The starting design is a 69-residue minibinder made of two helices joined by a loop. Its target is a DNA-binding protein from a Candidatus Aenigmatarchaeota archaeon.

Target sequence, possibly a single domain of the protein: MMKILLDTNFLIDLFRFKVDTTELVLHQLYTISPVVEELKALSSRKGKGSRYAKLALKLVEKINVIPCEGDADACLLKLAKDFAVATNDRELRKKLKEKNAKIIYLRAKKKVVL

Starting binder sequence: QIAELYKIYKMFPQKKKKQMREVEKKLEEIKKKGKGEEEDELEEEIDEEYLRIIIDFVEFNKLLQKLEQ

Backbone model:
């Protein structure tokens, strides 16, 4: 059982692609306060993107939110020694790889790779 | 009472996997039809169903963690 930090784009993509989360939800799911703020900002926009952000915010109400000062990427990188990080962002994945962090991502937009 | 908890423990993951397959089928049917305002309302309903499936899993795992104490 891992502790997994969910970033903004990963949370959005879960709902956009109706990702099969059966293996993901077996783990302890977390996010961070900057990700919640990014989702709030996205949820105030028009279109389907804002709808996915609203759905993600409802899921976040049911998981652990770690308070963190600073931007989302900096916070995720700081916590990566103690948490696996779920993200599809190429730049963040590169930085996480340099730190030998465990990365969880989506393959073919639908499959969680652990 | 323990028998009831064990029954729920075994059946819950199978039930949620079945529900997820039904969501996937509904999405494929919508993609084939690809029409109008009725599609948007149905898609919203499917999104809410998907959200409920995930939340139920998350809440179920929280309960299991408490029982292991």
């Amino acid at each position: 059982m891992m502790k997994i930090l969910l970033d903004t784009n990963f949370l959005i993509d879960l709902f956009r692609f109706k990702v099969d989360t059966t293996e993901l939800v077996l783990h302890q799911l977390y996010t961070i306060s900057p990700v919640v703020e990014e989702l709030k900002a996205l949820s105030s926009r028009k279109g389907k993107g804002s709808r996915y952000a609203k759905l993600a915010l409802k899921l976040v109400e049911k998981i652990n939110v770690i308070p963190c000062e600073g931007d989302a990427d900096a916070c995720l990188l700081k916590l990566a020694k103690d948490f696996a990080v779920a993200t599809n962002d190429r730049e963040l994945r590169k930085k996480l790889k340099e730190k030998n962090a465990k990365i969880i991502y989506l393959r073919a937009k639908k499959k969680v790779v652990l | 009472q323990i028998a009831e908890l064990y029954k729920i423990y075994k059946m819950f993951p199978q039930k949620k996997k079945k529900q997820m397959r039904e969501v996937e089928k509904k999405l494929e049917e919508i993609k084939k039809k690809g029409k109008g305002e009725e599609e948007d309302e149905l898609e919203e309903e499917i999104d809410e169903e998907y959200l409920r499936i995930i939340i139920d899993f998350v809440e179920f795992n929280k309960l299991l963690q408490k029982l292991e104490q």

All structures and binding outcomes described here are predicted by computation, and none is measured.

Helix 2 of the binder supplies most of the interface. Its Y50, L51 and I54 lie against a hydrophobic patch that includes target L14, F15, L55 and L59, while its acidic E43, E44, D47 and E48 face the basic target residues K18, K48, R51 and K58. Helix 1 runs past target K18, D20 and T22.

## Variant 1: V23I and E43L

Binder V23, in helix 1, has no stable contact with the target, while E43, in helix 2, forms a salt bridge with target K48. Swapped into the starting design, V23I and E43L leave predicted binding about the same and are not kept. Neither new side chain engages the target steadily, which suggests that the lost salt bridge contributes little.

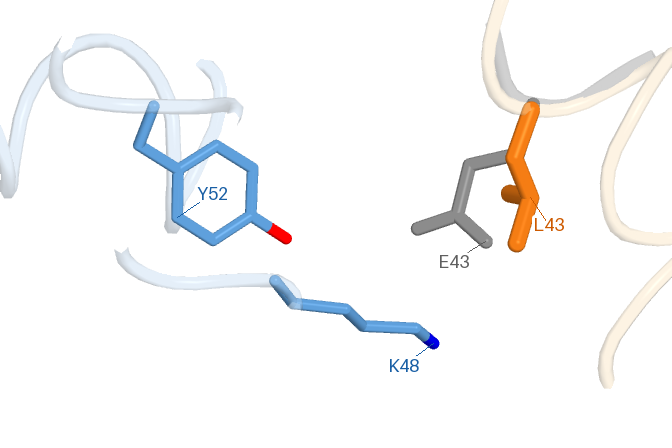
E43L beside target K48 and Y52, with the old side chain in gray, the new one in orange and target residues in blue. Only one of the repeated predictions is pictured each time, with dashes for its possible hydrogen bonds; the discussion ignores those that don't recur across predictions.

## Variant 2: E44L and E59R

In binder helix 2, E44 rests against target R51 and E59 grazes target K62. In silico, E44L with E59R should lower affinity, so the starting design stands. L44 still lies against target R51, but R59 puts a positive charge near target K62. Repulsion is a plausible cause, though removing an acid beside target R51 may also matter.

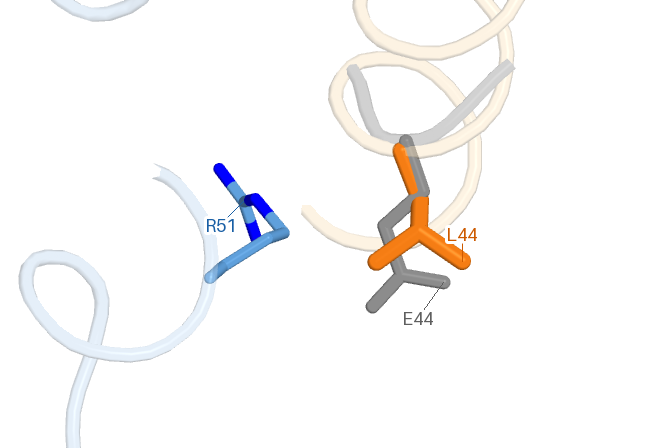
E44L beside target R51.

## Variant 3: M11D and M20I

In binder helix 1, M11 makes no lasting target contact and M20 brushes target K18 and V19. One would expect this variant to bind about as tightly as the starting design, and it is set aside. I20 settles against target D20 while D11 remains unengaged. The separate effects of the two mutations are unresolved.

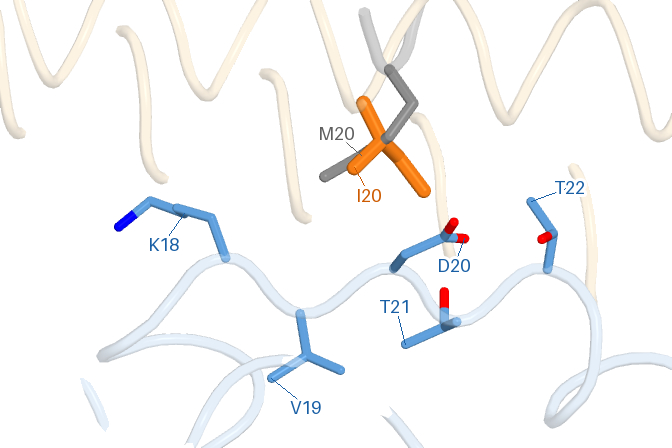
M20I beside target residues K18 through T22.

## Variant 4: D47P and F57A

In binder helix 2, D47 forms salt bridges with target K18 and R51 and touches L55, while binder F57 lies on target T22 and V25. The variant is predicted to be a far weaker binder than the starting design and is discarded. It cannot be placed reliably on the target. Proline probably disrupts the helix while removing the charge, and alanine gives up hydrophobic surface, so either could be responsible.

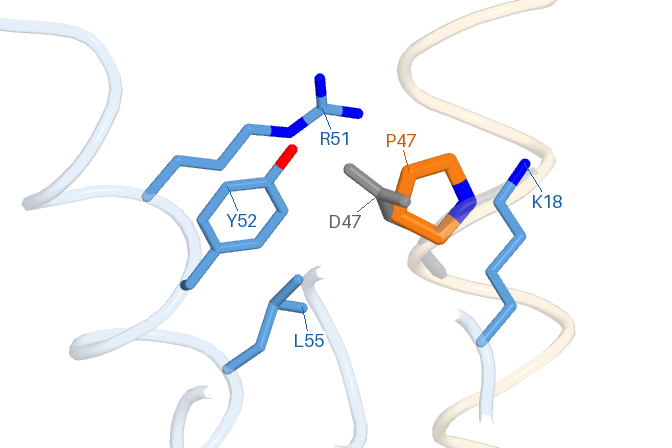
D47P with target K18, R51, Y52 and L55.

## Variant 5: Y9R and F57L

Binder Y9, in helix 1, has no steady partner on the target, and F57 covers target T22 and V25. With Y9R and F57L, predicted binding gets better, and both mutations are carried forward in the best design so far.

L57 keeps the same partners, and R9 makes no stable contact. Elsewhere, binder K17 gains a salt bridge with target D20, binder V23 meets target K18, and binder N61 meets target V25. The smaller leucine may let both helices seat more closely, although a contribution from R9 cannot be excluded.

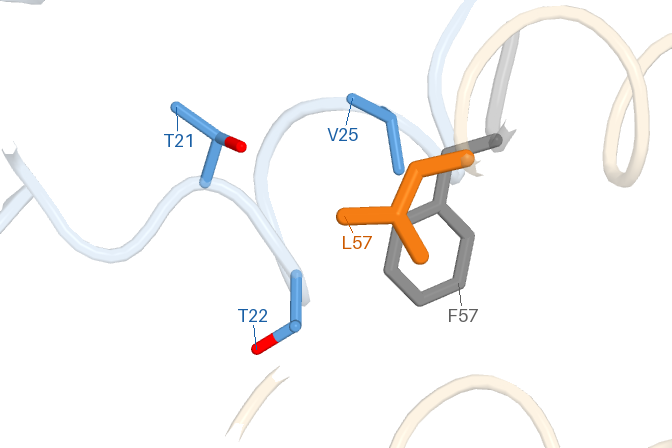
F57L with target T21, T22 and V25.

## Variant 6: M20I

In the best design so far, binder M20 rests on target D20. Following M20I, modelled binding is enhanced, and the mutation joins Y9R and F57L. I20 only skims target K18 through T21, while binder P13 gains contact with target T22. A shorter side chain may help helix 1 settle along this target loop. M20I brings no gain in variant 3, so its benefit seems to depend on the two retained mutations or on the absence of M11D.

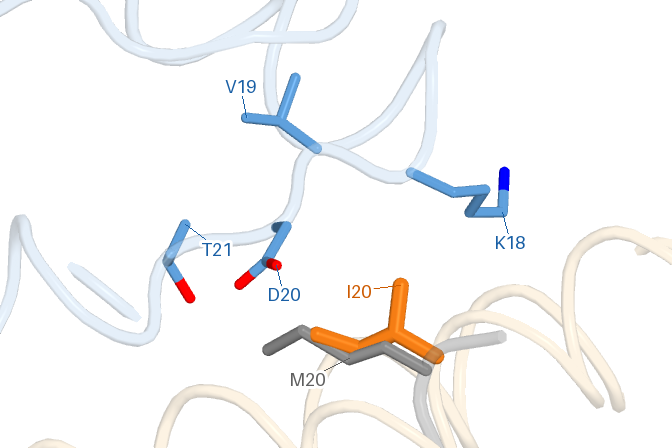
M20I with target K18, V19, D20 and T21.

## Variant 7: I54F

Binder I54, in helix 2, sits against target F15 and L59. Introduced into the best design so far, I54F does not appreciably alter predicted binding and is not kept. The ring also reaches target L14, T21 and V25, but binder E24 loses a salt bridge with target K110 and binder V58 leaves target V25. These gains and losses may cancel.

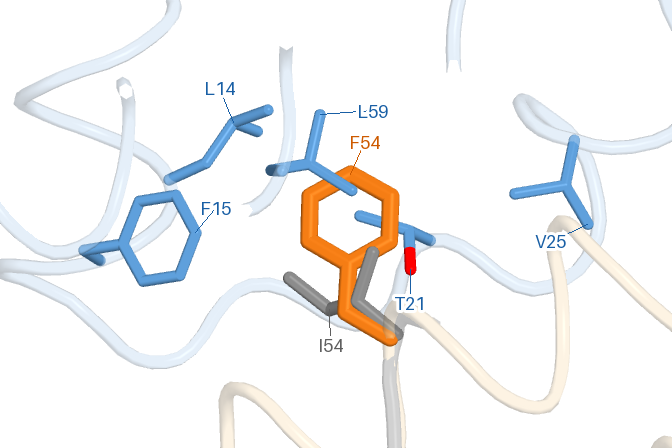
I54F among target L14, F15, T21, V25 and L59.

## Variant 8: Y50R and L57M

Binder Y50 hydrogen-bonds to the backbone of target L14 and V19 and nestles among those residues, F15 and K18. Binder L57 touches target T22 and V25. In silico, Y50R with L57M should lower affinity sharply, and the pair is rejected.

R50 retains only target K18, a like charge, and M57 retains only target V25. Binder V23, E24 and L27 lose their contacts, though binder R9 reaches target L26. Losing the tyrosine's ring and hydrogen bonds is the likeliest cause, but this variant does not isolate it.

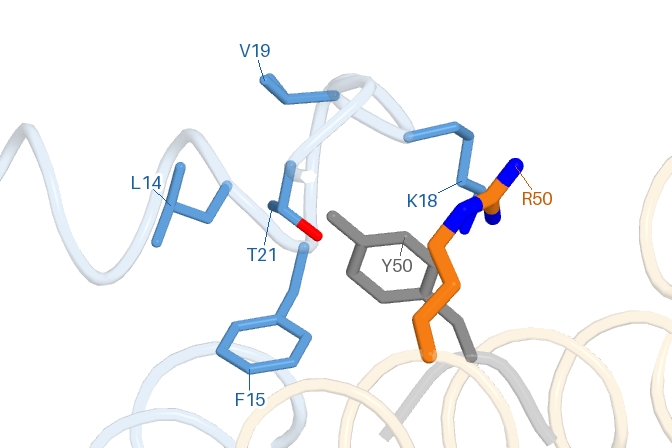
Y50R with target L14, F15, K18, V19 and T21.

## Variant 9: K35G and I54F

K35, in the binder's loop, has no stable target contact, and binder I54 lies on target F15 and L59. One would expect this variant to bind about as tightly as the best design so far, which stays unchanged. G35 is also unengaged. F54 again spreads onto target L14, T21 and V25 as binder V58 loses target V25, so the ring may simply trade one contact for another.

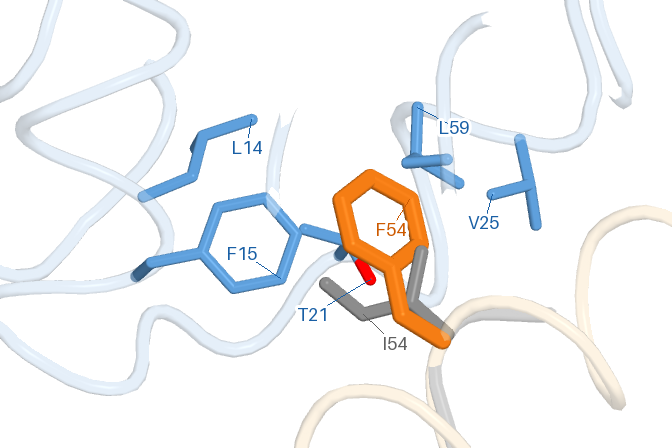
I54F with target L14, F15, T21, V25 and L59.

## Variant 10: L51I

Binder L51, in helix 2, fits among target F15, L55, K58 and L59. The L51I variant is a weaker predicted binder than the best design so far and is dropped. I51 has the same partners, while binder I54 shifts from target F15 to T21. Contacts alone do not clearly explain the loss, but isoleucine branches closer to the backbone and may fit this site less well.

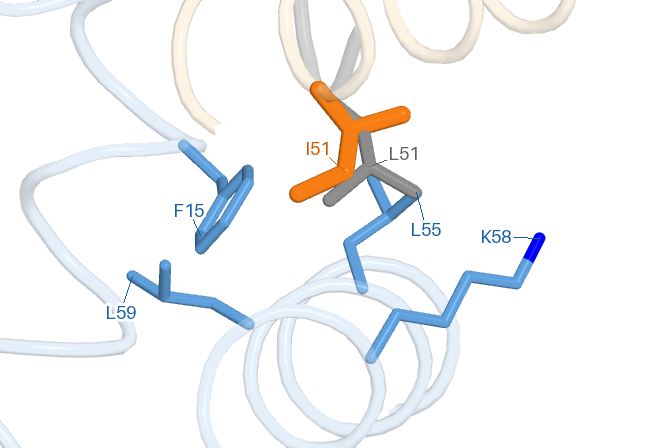
L51I among target F15, L55, K58 and L59.

## Variant 11: L27E

Binder L27, in helix 1, leans on target K18. With L27E, computed binding stays about where it was, and leucine is retained. E27 preserves the contact and adds a salt bridge to the same lysine. The cost of partly desolvating the new charge may offset that attraction.

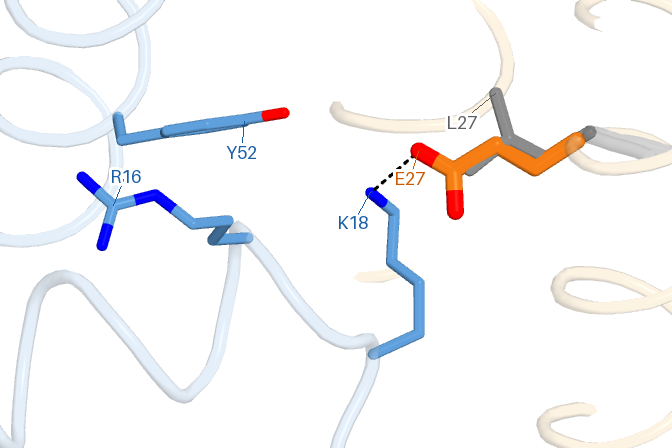
L27E with target R16, K18 and Y52.

## Variant 12: E48Q

Binder E48, in helix 2, forms a salt bridge with target K58. Following E48Q, predicted binding is essentially unaltered, and the mutation is not adopted. Q48 gives up the bridge and only grazes target L55, and binder L51 loses touch with target L59. This charge pair appears dispensable, perhaps because water screens it.

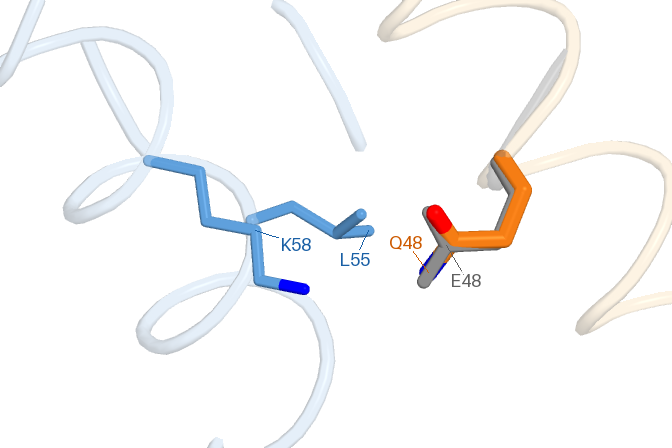
E48Q beside target L55 and K58.

## Variant 13: E44D

Binder E44 now both lies against target R51 and forms a salt bridge with it. Swapped into the best design so far, E44D makes little difference to modelled binding and is not kept. D44 preserves both interactions, probably because the flexible arginine can accommodate a shorter acid.

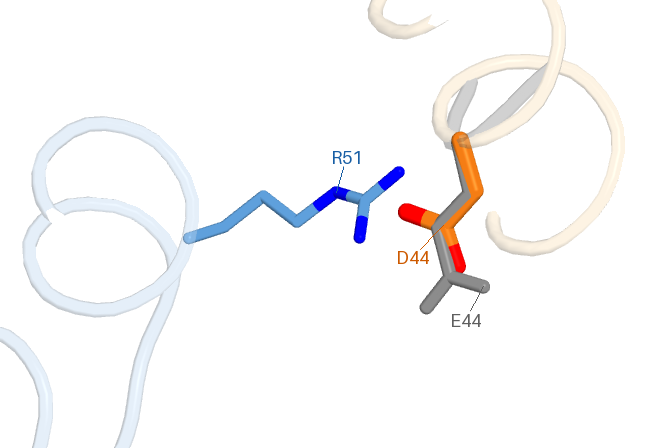
E44D beside target R51.

## Variant 14: Y50G

Binder Y50 contacts target L14, F15, K18 and V19 and hydrogen-bonds to the backbone there. In silico, Y50G should greatly lower affinity, so tyrosine stays. G50 has no stable contact, and binder V23, E24 and L27 again lose their partners. New contacts from binder R9, I46 and I54 do not compensate. This single mutation points to Y50 as an anchor that may also hold helix 1 in position against the target.

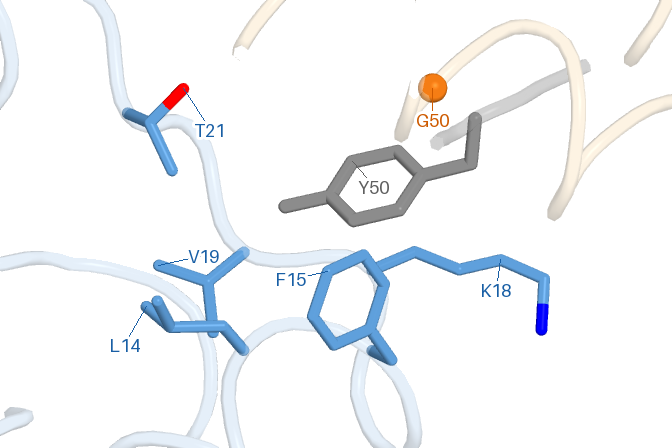
Y50G with target L14, F15, K18, V19 and T21.

## Variant 15: I46V

Binder I46, in helix 2, makes only glancing contact with target K18. One would expect the I46V variant to bind about as tightly as the best design so far, and it is not carried forward. V46 touches the lysine just as lightly, consistent with a peripheral position.

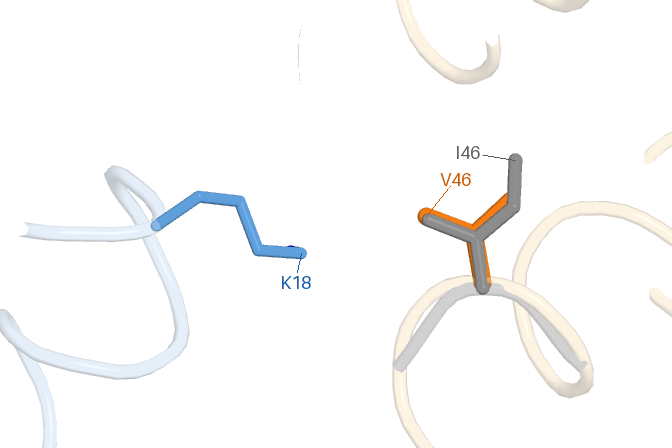
I46V beside target K18.

## Variant 16: K17H and V58I

Binder K17, in helix 1, forms a salt bridge with target D20, and binder V58, in helix 2, touches target V25. The variant is predicted to be a much weaker binder than the best design so far and is rejected.

H17 hydrogen-bonds to target D20 in place of the salt bridge, I58 extends to target L29 and L59, and binder E24 loses target K110. The missing positive charge, crowding by isoleucine, or both could account for the decline.

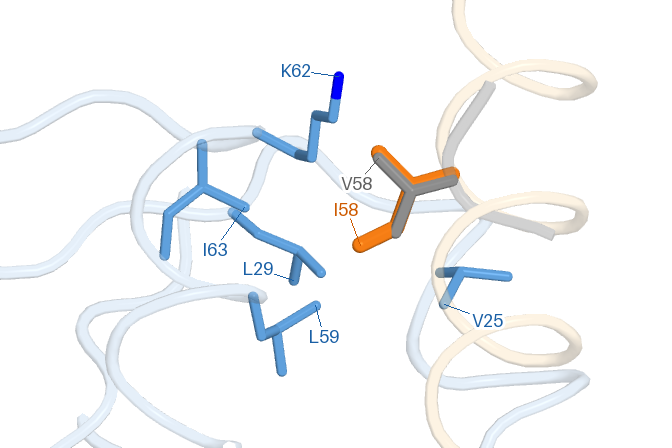
V58I with target V25, L29, L59, K62 and I63.

## Variant 17: E43V

Binder E43 pairs with target K48. With E43V, predicted binding stays roughly level, and glutamate is retained. V43 merely brushes target R51, and binder L27 loses contact with target K18. As in variant 1, the bridge to target K48 seems to matter little.

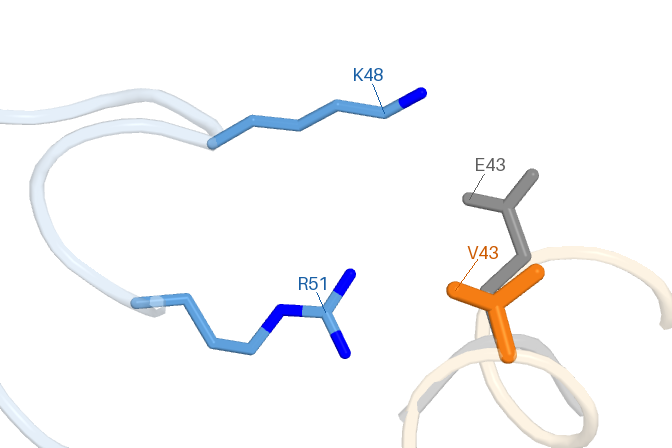
E43V beside target K48 and R51.

## Variant 18: D47T

Binder D47 bridges target K18 and R51 and rests on target L55. Following D47T, computed binding is reduced, so aspartate stays. T47 hydrogen-bonds to target K18 and touches target F15, Y52 and L55, but forms no salt bridge.

The surrounding charges rearrange: binder D40 and E43 pair with target K48 and K18, respectively, while binder E24 and E48 lose their bridges and binder P13 leaves target T22. The aspartate probably helps set the binder's alignment on this basic surface.

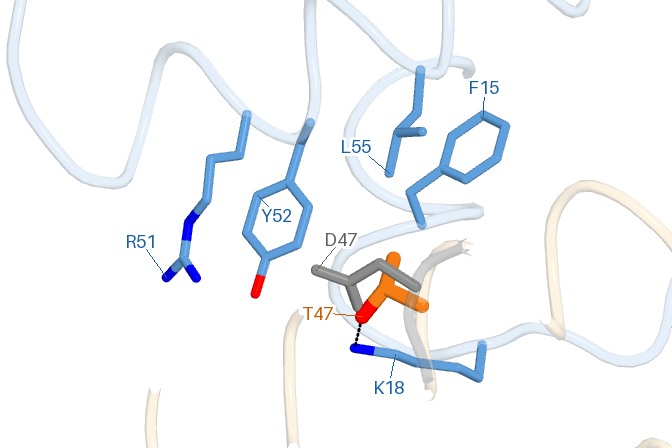
D47T among target F15, K18, R51, Y52 and L55.

## Variant 19: E48D and I54V

Binder E48 pairs with target K58, and binder I54 contacts target F15 and L59. Placed in the best design so far, E48D and I54V leave predicted binding about the same and are not adopted. D48 switches its salt bridge to target R51, and V54 keeps only target L59. Both positions seem to tolerate shorter side chains, although opposing effects could be hidden.

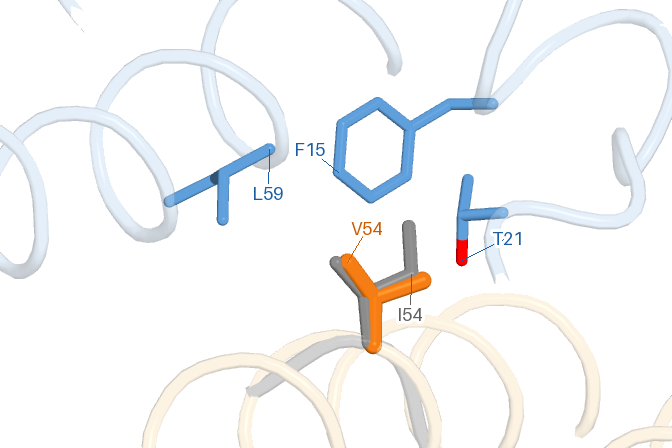
I54V with target F15, T21 and L59.

## The resulting design

The best design overall is variant 6, which carries Y9R, M20I and F57L. It is predicted to bind far better than the starting design, and its interface is modelled with confidence.

Final binder sequence: QIAELYKIRKMFPQKKKKQIREVEKKLEEIKKKGKGEEEDELEEEIDEEYLRIIIDLVEFNKLLQKLEQ

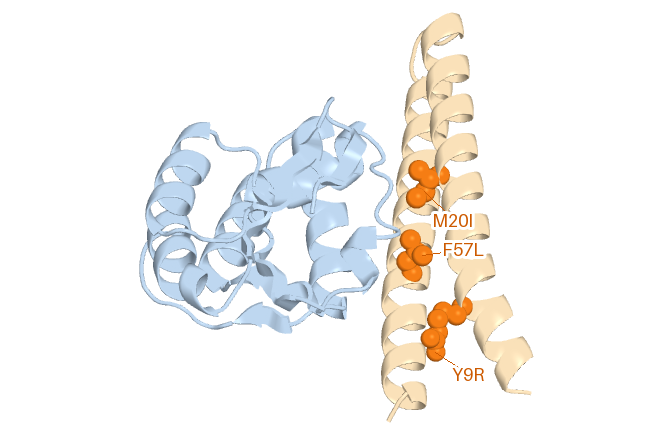
The whole final complex, with the target in pale blue, the binder in pale orange and side chains that differ from the start as orange spheres.

The predictions favor an interface built around binder positions 47, 50 and 51 in helix 2. These call for an aspartate between target K18 and R51, a tyrosine that lies on target F15 and bonds to the backbone of target L14 and V19, and a leucine among target F15, L55, K58 and L59. Leucine at binder position 57, introduced together with R9, is also favored, as is isoleucine at 20 in that background. Lysine at 17, opposite target D20, and valine at 58 are best retained, though their separate roles are unresolved.

Binder positions 27, 43, 46 and 48 tolerate the substitutions tried, 44 accepts either acid, and 54 accepts smaller or larger hydrophobic side chains. Additional contacts do not by themselves improve predicted binding. The predictions argue against removing the tyrosine at 50, losing the charge at 47 or placing isoleucine at 51. On the less certain evidence of paired mutations, they also disfavor proline within helix 2 and a positive charge facing target K18 or K62.